Side-chain recognition between a minibinder and a CRS1/YhbY domain

The starting design was an 86-residue helical minibinder set against a CRS1/YhbY domain protein from Candidatus Kinetoplastibacterium.

Target sequence: MYNTKNTETKNQKHNKLKITSHKLKPIVTISYKGFTLPVHKEIDVALKAHELIKIKINKKEKIEREEIINKICNDLNCTLIKSIGRIIVIYRENIE

Starting binder: SNAGFKPTLADIEKLREWAEAANNNDTDRQDEISDNPRISRAFRKIGEEYAKEYGKEDQDPEDVGQEAVVYNFPEVMARLYKEAQQ

Modelled complex:
């Protein structure tokens, strides 16, 4: 929905996302079973509901975590906002 | 175990470098620093200290400690410097 004020700047939106992400608990955990189709659907539903979500990727190996992050962002057309160890914050704006 | 772990000034400097990497979303640098068992122990110790305070006792203490270093940096560093002086 278009807002006639259009008061939020790029920096204000970025800061809002960073502040909001700190308060989040992980809403989806990717287990040792990996990035399965049910997990893919769960993340998509969460992005539609919340736009900004925190995910824990419970994989010990860095390469596996990086592959999962890349696949999530590519498949779900979302943006990586923050990566802190095994926890990531991703964002997808709901336009319509 | 994390009981008896005492941070050194070198440990604190590495945690500062790690926090900078996290703020830049530099995952390669984060992992390079955190793969050191001594630094991993530091994160777990910090996480155990913060978990009760922030109601995150159901989370992996290493995750809690890493987030604390990013989001509560001044307070975490102050605690670590005090411990290193003892």
């Amino acid at each position: 929905m278009y807002n006639t004020k259009n008061t939020e700047t790029k920096n204000q939106k970025h800061n809002k996302l960073k502040i909001t992400s700190h308060k989040l608990k992980p809403i989806v955990t990717i287990s040792y079973k990996g990035f399965t189709l049910p997990v893919h659907k769960e993340i998509d539903v969460a992005l539609k509901a919340h736009e900004l979500i925190k995910i824990k990727i419970n994989k010990k190996e860095k390469i596996e975590r990086e592959e999962i992050i890349n696949k999530i962002c590519n498949d779900l057309n979302c943006t990586l906002i923050k990566s802190i160890g095994r926890i990531i914050v991703i964002y997808r704006e709901n336009i319509e | 175990s994390n009981a008896g772990f005492k941070p050194t000034l070198a440990d604190i400097e590495k945690l500062r470098e790690w926090a900078e990497a996290a703020n830049n979303n530099d995952t390669d640098r984060q992992d390079e620093i955190s793969d050191n068992p001594r630094i991993s122990r530091a994160f777990r110790k910090i996480g155990e200290e913060y978990a009760k305070e922030y109601g995150k006792e159901d989370q992996d203490p290493e995750d809690v400690g890493q987030e604390a270093v990013v989001y509560n940096f001044p307070e975490v560093m102050a605690r670590l410097y005090k411990e290193a002086q003892q």

Binder Trp18, Glu67, Val70 and Tyr71 gathered around Ile84, on a target strand. Binder Asn25 and Gln30 hydrogen-bonded to the neighboring target backbone, while acidic side chains on the second and fourth helices paired with basic target residues. All structures and binding effects described here came from computation, not measurement. Each mutant was built on, and compared with, the best design so far, called the incumbent.

1. The first mutant combined p.Gln30Val, p.Glu67Asp and p.Tyr71Ser. Gln30 had hydrogen-bonded to the backbone of target Ser83 and Gly85, Glu67 had paired with target Lys54 and touched Ile84, and Tyr71 had rested on target His22 and Ile84. What these substitutions produced was much weaker predicted binding. The mutant could not be placed reliably. Valine's side chain cannot hydrogen-bond and the other replacements were shorter, so several anchors may have failed together.

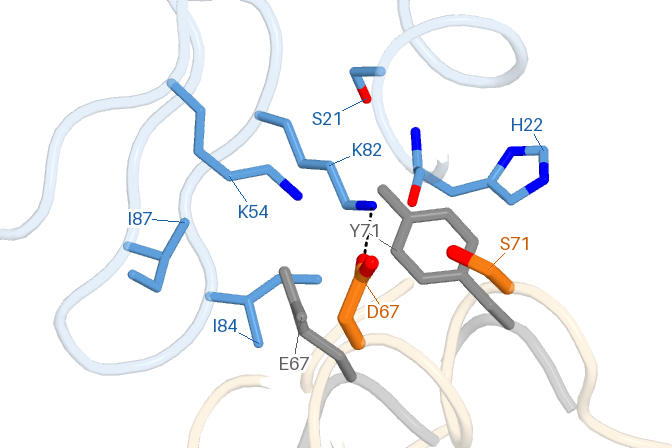
Substitutions p.Tyr71Ser and p.Glu67Asp near target His22, Lys54 and Ile84, with old side chains gray, new ones orange and target residues blue. The close-ups each come from a single predicted structure, whose polar contacts are dashed; the text goes by what most predictions agree on, which may be fewer bonds.

2. Next came p.Ala22Tyr, p.Asn23Trp and p.Gln66Tyr. Ala22 and Gln66 had only grazed the target's 82–86 segment, while Asn23 had hydrogen-bonded to target Lys82. It seemed that the set, placed in the incumbent, was unfavorable to predicted binding. No dependable pose emerged; the bulky rings may have crowded the strand.

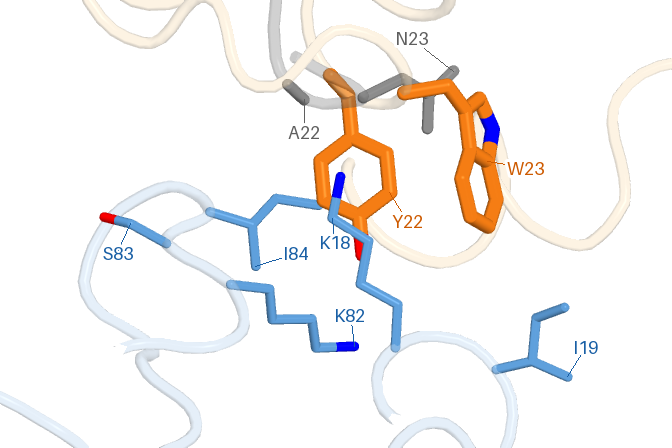
Substitutions p.Ala22Tyr and p.Asn23Trp beside target Lys82, Ser83 and Ile84.

3. This mutant carried p.Asn25Met and p.Glu67Lys. Asn25 had bonded to the backbone of target Ile81 and Ser83 and leaned on Lys82; Glu67 had formed a salt bridge with target Lys54. The computed binding call was a large loss. The pose was uncertain, but a positive charge facing target Lys54 was a plausible cause.

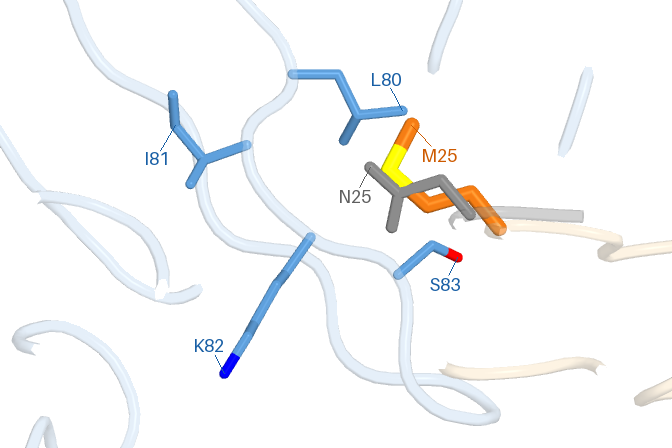
Substitution p.Asn25Met beside target Ile81, Lys82 and Ser83.

4. Substitutions p.Asp31Gln and p.Tyr71Lys replaced an aspartate that touched target Lys62 and paired with Arg65, and the ring against target His22 and Ile84. The mutant was predicted to bind much worse. No trustworthy complex resulted. Removing an acid and adding a base probably suited this lysine-rich surface poorly, as may losing the ring.

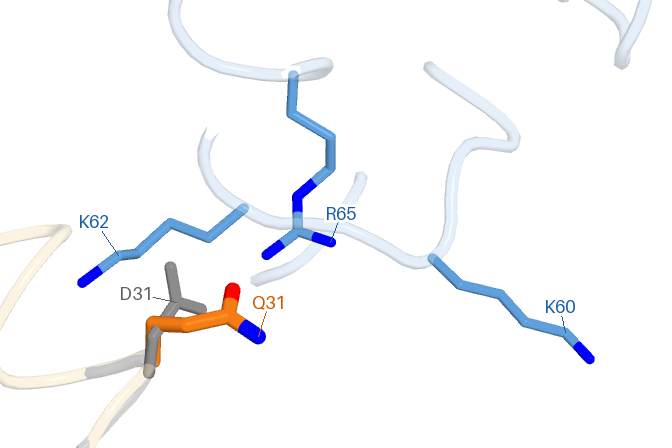
Substitution p.Asp31Gln, laid onto the earlier pose, near target Lys62 and Arg65.

5. In p.Trp18Ser with p.Asp63Trp, the outgoing tryptophan had lain against target Ile84, and the aspartate had paired with target Lys56 while touching Ile87. The pair produced far weaker modelled binding. The binder's position was left in doubt. Serine presumably uncovered target Ile84, and tryptophan could not replace the charge pair.

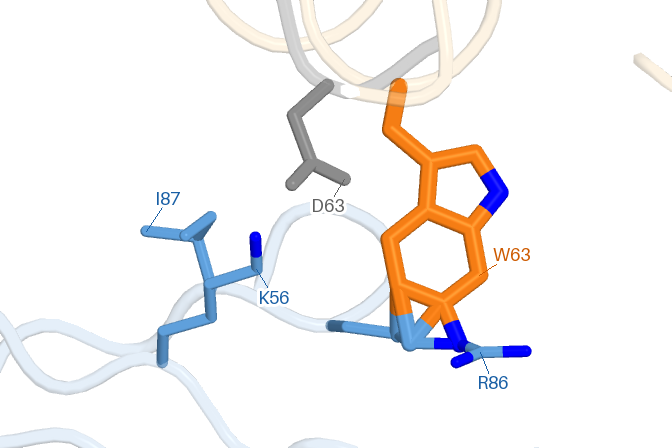
Substitution p.Asp63Trp near target Lys56, Arg86 and Ile87.

6. Substitutions p.Asn25Asp and p.Asp63Asn exchanged amide and acid at the residues contacting the target's Ile81–Ser83 stretch and Lys56, respectively. The exchange appeared unfavorable to predicted binding. It gave no reliable pose. Shape and net charge were nearly conserved, suggesting that the location of the charge mattered.

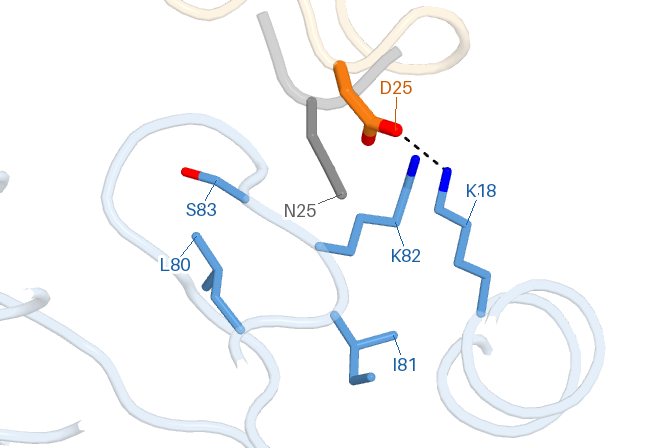
Substitution p.Asn25Asp beside target Ile81, Lys82 and Ser83.

7. Here p.Gln30Glu altered the amide bonded to the backbone of target Ser83 and Gly85, and p.Asp60Asn a loop residue that brushed target Lys56. The computed call was a loss. The arrangement was uncertain, but glutamate cannot donate a hydrogen bond to a backbone carbonyl as glutamine can, which may have contributed.

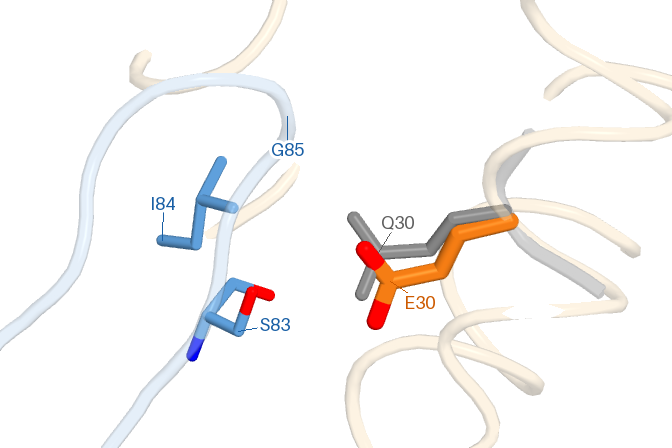
Substitution p.Gln30Glu, laid onto the earlier pose, beside target Ser83, Ile84 and Gly85.

8. This mutant joined p.Asp28Trp, p.Gln30Thr and p.Asp63Thr. The aspartates had paired with target Lys62 and Lys56, respectively, with Asp28 also near the like charge of target Glu66; Gln30 had held the target backbone. Predicted binding was much worse. No pose could be trusted. Any relief of repulsion was probably outweighed by lost salt bridges and threonine's short reach.

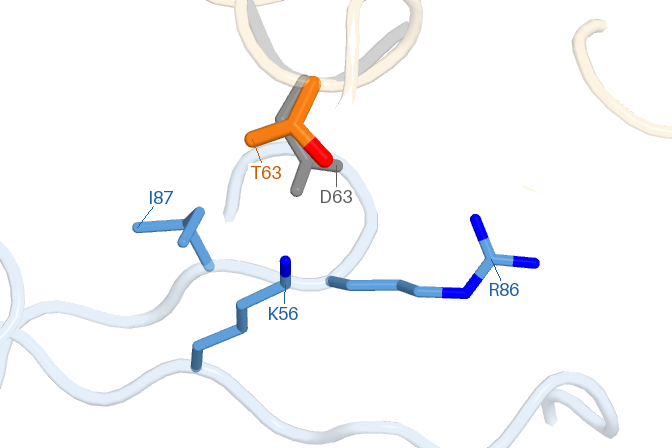
Substitution p.Asp63Thr near target Lys56, Arg86 and Ile87.

9. Substitutions p.Ala22Glu and p.Gln59Met changed residues that had only skimmed the target, the former at Lys82 and Ser83, the latter at Lys25. They produced essentially unaltered predicted binding. Glu22 paired with target Lys82, and Met59 settled against target Lys25 and Pro26. However, binder Asn23 and Asn25 lost their hold on target Lys82, and Asn25 its bond to Ile81, so gains and losses apparently cancelled. The starting design remained the incumbent.

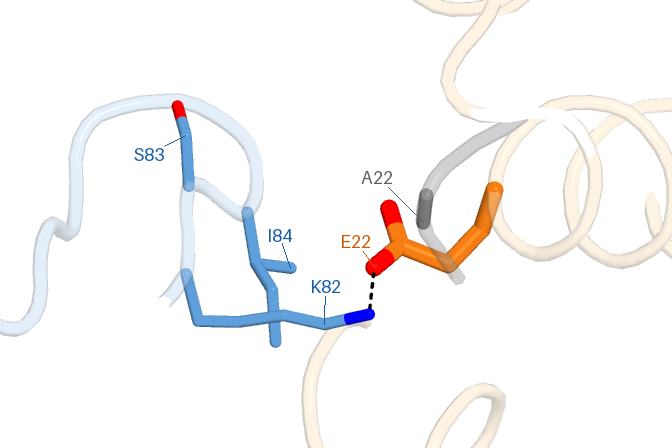
Substitution p.Ala22Glu beside target Lys82, Ser83 and Ile84.

10. Substitution p.Trp18Phe, at the ring on target Ile84, came with p.Gly55Leu, at a loop position without steady target contact. The pair seemed favorable to predicted binding and was carried forward. Phe18 still covered target Ile84, Leu55 found no steady partner, and binder Asn25 lost its backbone bonds and its packing on target Lys82. These contacts did not explain the gain, though the smaller ring evidently sufficed.

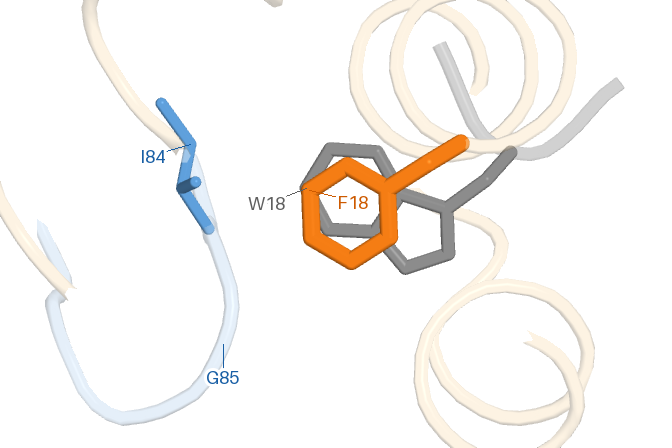
Substitution p.Trp18Phe beside target Ile84 and Gly85.

11. The next set was p.Lys56Leu, p.Glu67Met and p.Asn72Met. Binder Lys56 had just reached target Lys25, Glu67 had engaged target Lys54 and Ile84, and Asn72 had lacked a steady contact. The computed call was a large gain, and all were retained. Leu56 lay against target Ser21, Leu24 and Lys25; Met67 nestled among target Leu24, Lys54, Ile84 and Ile87; Met72 reached target Thr20. Binder Tyr54 gained target Leu17 and Thr20, and Tyr71 moved from target His22 to Lys23. Nonpolar packing spanning the target's helix and strands apparently more than repaid the lost salt bridge, although no substitution could be credited alone.

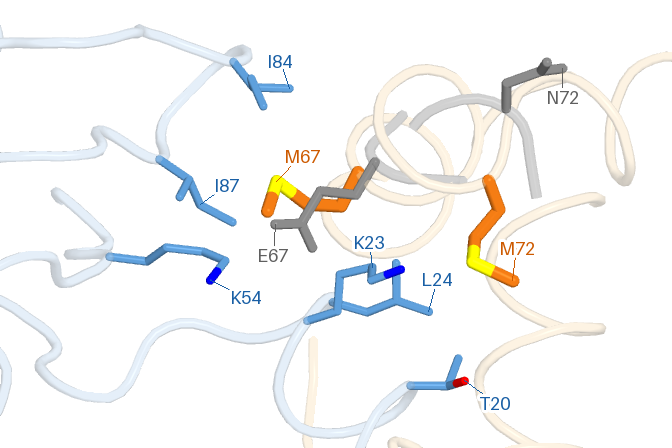
Substitutions p.Glu67Met and p.Asn72Met, with the old binder laid onto the new pose, near target Thr20, Leu24, Lys54, Ile84 and Ile87.

12. Substitutions p.Asn25Gly and p.Gln66Arg affected residues by then marginal, near the target's Ile81–Ser83 and Ile84–Arg86 stretches, respectively. This mutant was predicted to bind better and became the incumbent. Gly25 made no steady contact, and Arg66 only grazed target Ile84 and Gly85. Glycine may have eased the loop's geometry, but the contacts offered no explanation.

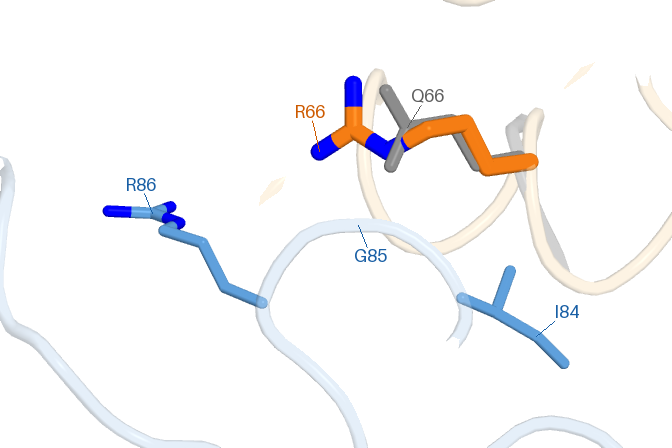
Substitution p.Gln66Arg near target Ile84, Gly85 and Arg86.

13. This mutant combined p.Tyr50Pro, p.Gln59Lys and p.Ala68Ile. In the incumbent, Tyr50 rested on target Leu24, Gln59 on target Lys25, and Ala68 lightly touched target Leu24. The result was much weaker predicted binding. The pose shifted and none of the new residues held the target; binder Tyr54, Leu55 and Leu56 lost target Thr20, Leu17 and Ser21, respectively. Proline may have distorted the third helix, and the new lysine may have been repelled by target Lys25.

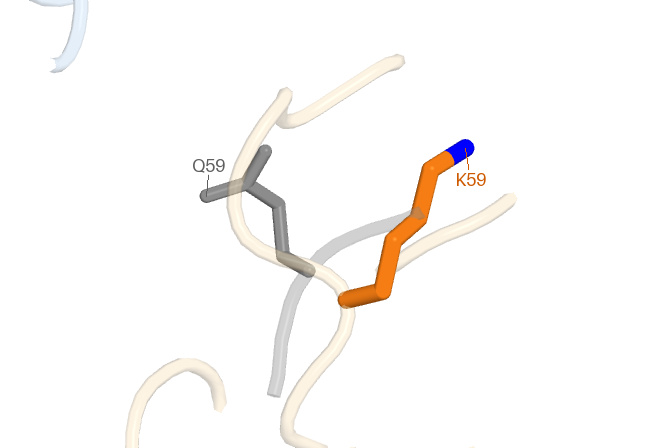
Substitution p.Gln59Lys, with the old binder laid onto the new pose and no target residue close enough to be drawn.

14. Substitutions p.Gln59Leu and p.Val70Glu replaced residues lying against target Lys25 and Ile84, respectively. They appeared strongly unfavorable to modelled binding. No credible pose remained. Pressing a carboxylate against the hydrophobic target Ile84 was the likelier cause.

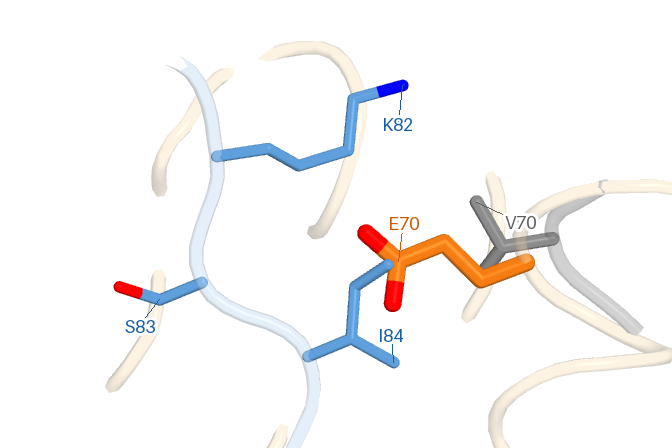
Substitution p.Val70Glu, laid onto the earlier pose, beside target Lys82, Ser83 and Ile84.

15. In p.Asn23Arg with p.Met72Ile, the asparagine had hydrogen-bonded to target Lys82 and the methionine had touched target Thr20. The computed call was a loss. Arg23 found no steady partner, Ile72 kept target Thr20, and binder Tyr50 left target Leu24. Arginine is a poor partner for lysine, and the branched isoleucine may have disturbed nearby packing.

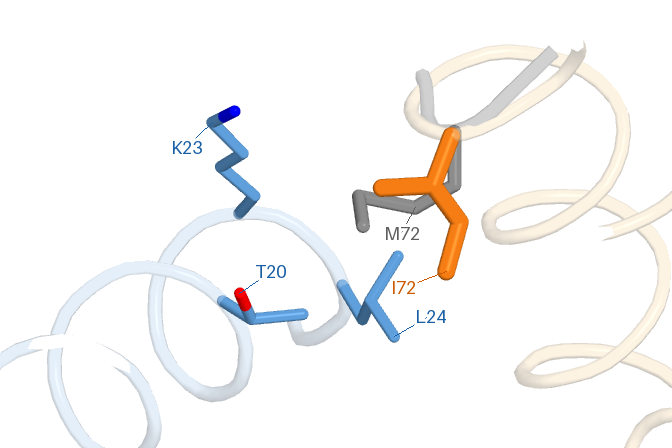
Substitution p.Met72Ile near target Thr20, Lys23 and Leu24.

16. Substitution p.Tyr54Phe trimmed the ring lying on target Lys16, Leu17 and Thr20, while p.Asp63Leu replaced the partner of target Lys56 and Ile87. The mutant was predicted to bind far worse. It could not be positioned with confidence. Since phenylalanine kept the ring, suspicion fell on the lost salt bridge, though the hydroxyl could also have mattered.

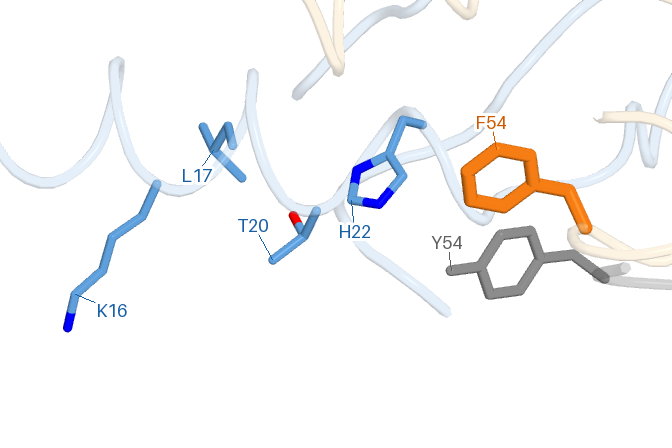
Substitution p.Tyr54Phe near target Lys16, Leu17 and Thr20.

17. Substitutions p.Tyr54His and p.Tyr71Asp replaced the tyrosine on target Lys16, Leu17 and Thr20 and the one on target Lys23 and Ile84. They produced much weaker predicted binding. In a shifted pose, His54 merely brushed target His22, while Asp71 hydrogen-bonded to target Ser21, touched His22 and paired with Lys82. Binder Met72 also met target His22, but Asn23, Asp31 and Tyr50 lost target Lys82, Lys62 and Leu24, respectively. The new polar contacts apparently could not replace the aromatic packing.

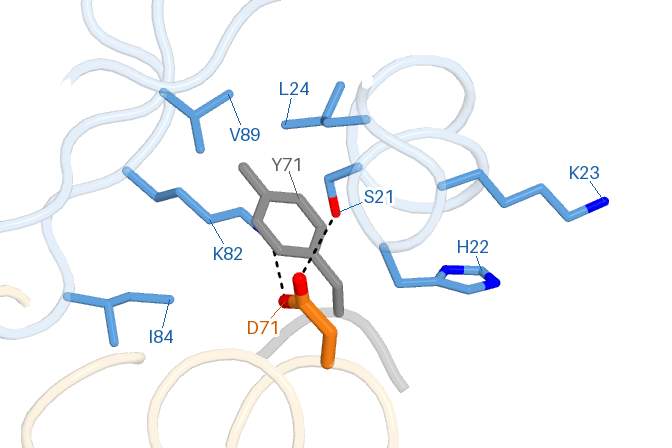
Substitution p.Tyr71Asp near target Ser21, His22, Lys82 and Ile84.

The best design overall was mutant 12, which had a confidently modelled interface and far better predicted binding than the start. It carried p.Trp18Phe, p.Asn25Gly, p.Gly55Leu, p.Lys56Leu, p.Gln66Arg, p.Glu67Met and p.Asn72Met.

Final binder: SNAGFKPTLADIEKLREFAEAANNGDTDRQDEISDNPRISRAFRKIGEEYAKEYLLEDQDPEDVGRMAVVYMFPEVMARLYKEAQQ

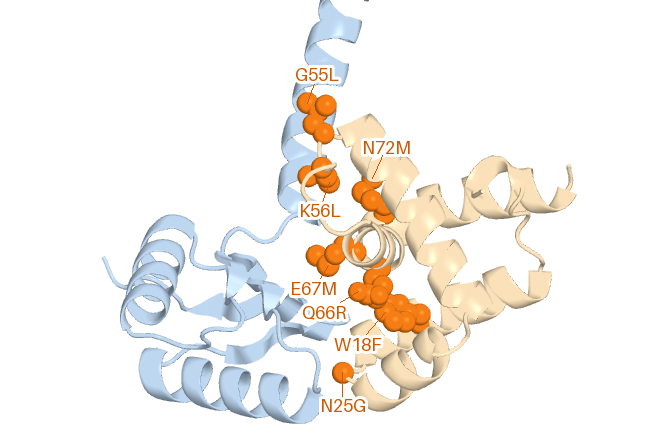
The final complex, with the target pale blue, the binder pale orange and side chains differing from the start as orange spheres.

Because substitutions always came in groups, preferences at single positions remained inferences. The predictions favored a continuous hydrophobic face: binder Phe18, Met67, Val70 and Tyr71 around target Ile84, extended by Tyr50, Tyr54, Leu55, Leu56 and Met72 along the target's Lys16–Lys25 stretch. Around it they favored binder amides at position 30, for the backbone of target Ser83 and Gly85, and at 23, for target Lys82. They also favored binder acids at 28 and 31 for target Lys62, at 63 for target Lys56 and at 75 for target Lys16. The starting contacts of binder Asn25 and the salt bridge from Glu67 appeared dispensable. Disfavored mutants placed charged or small polar residues against target Ile84, set bases opposite target lysines, put proline in a helix, or replaced binder Gln30, Asp63 or Tyr71.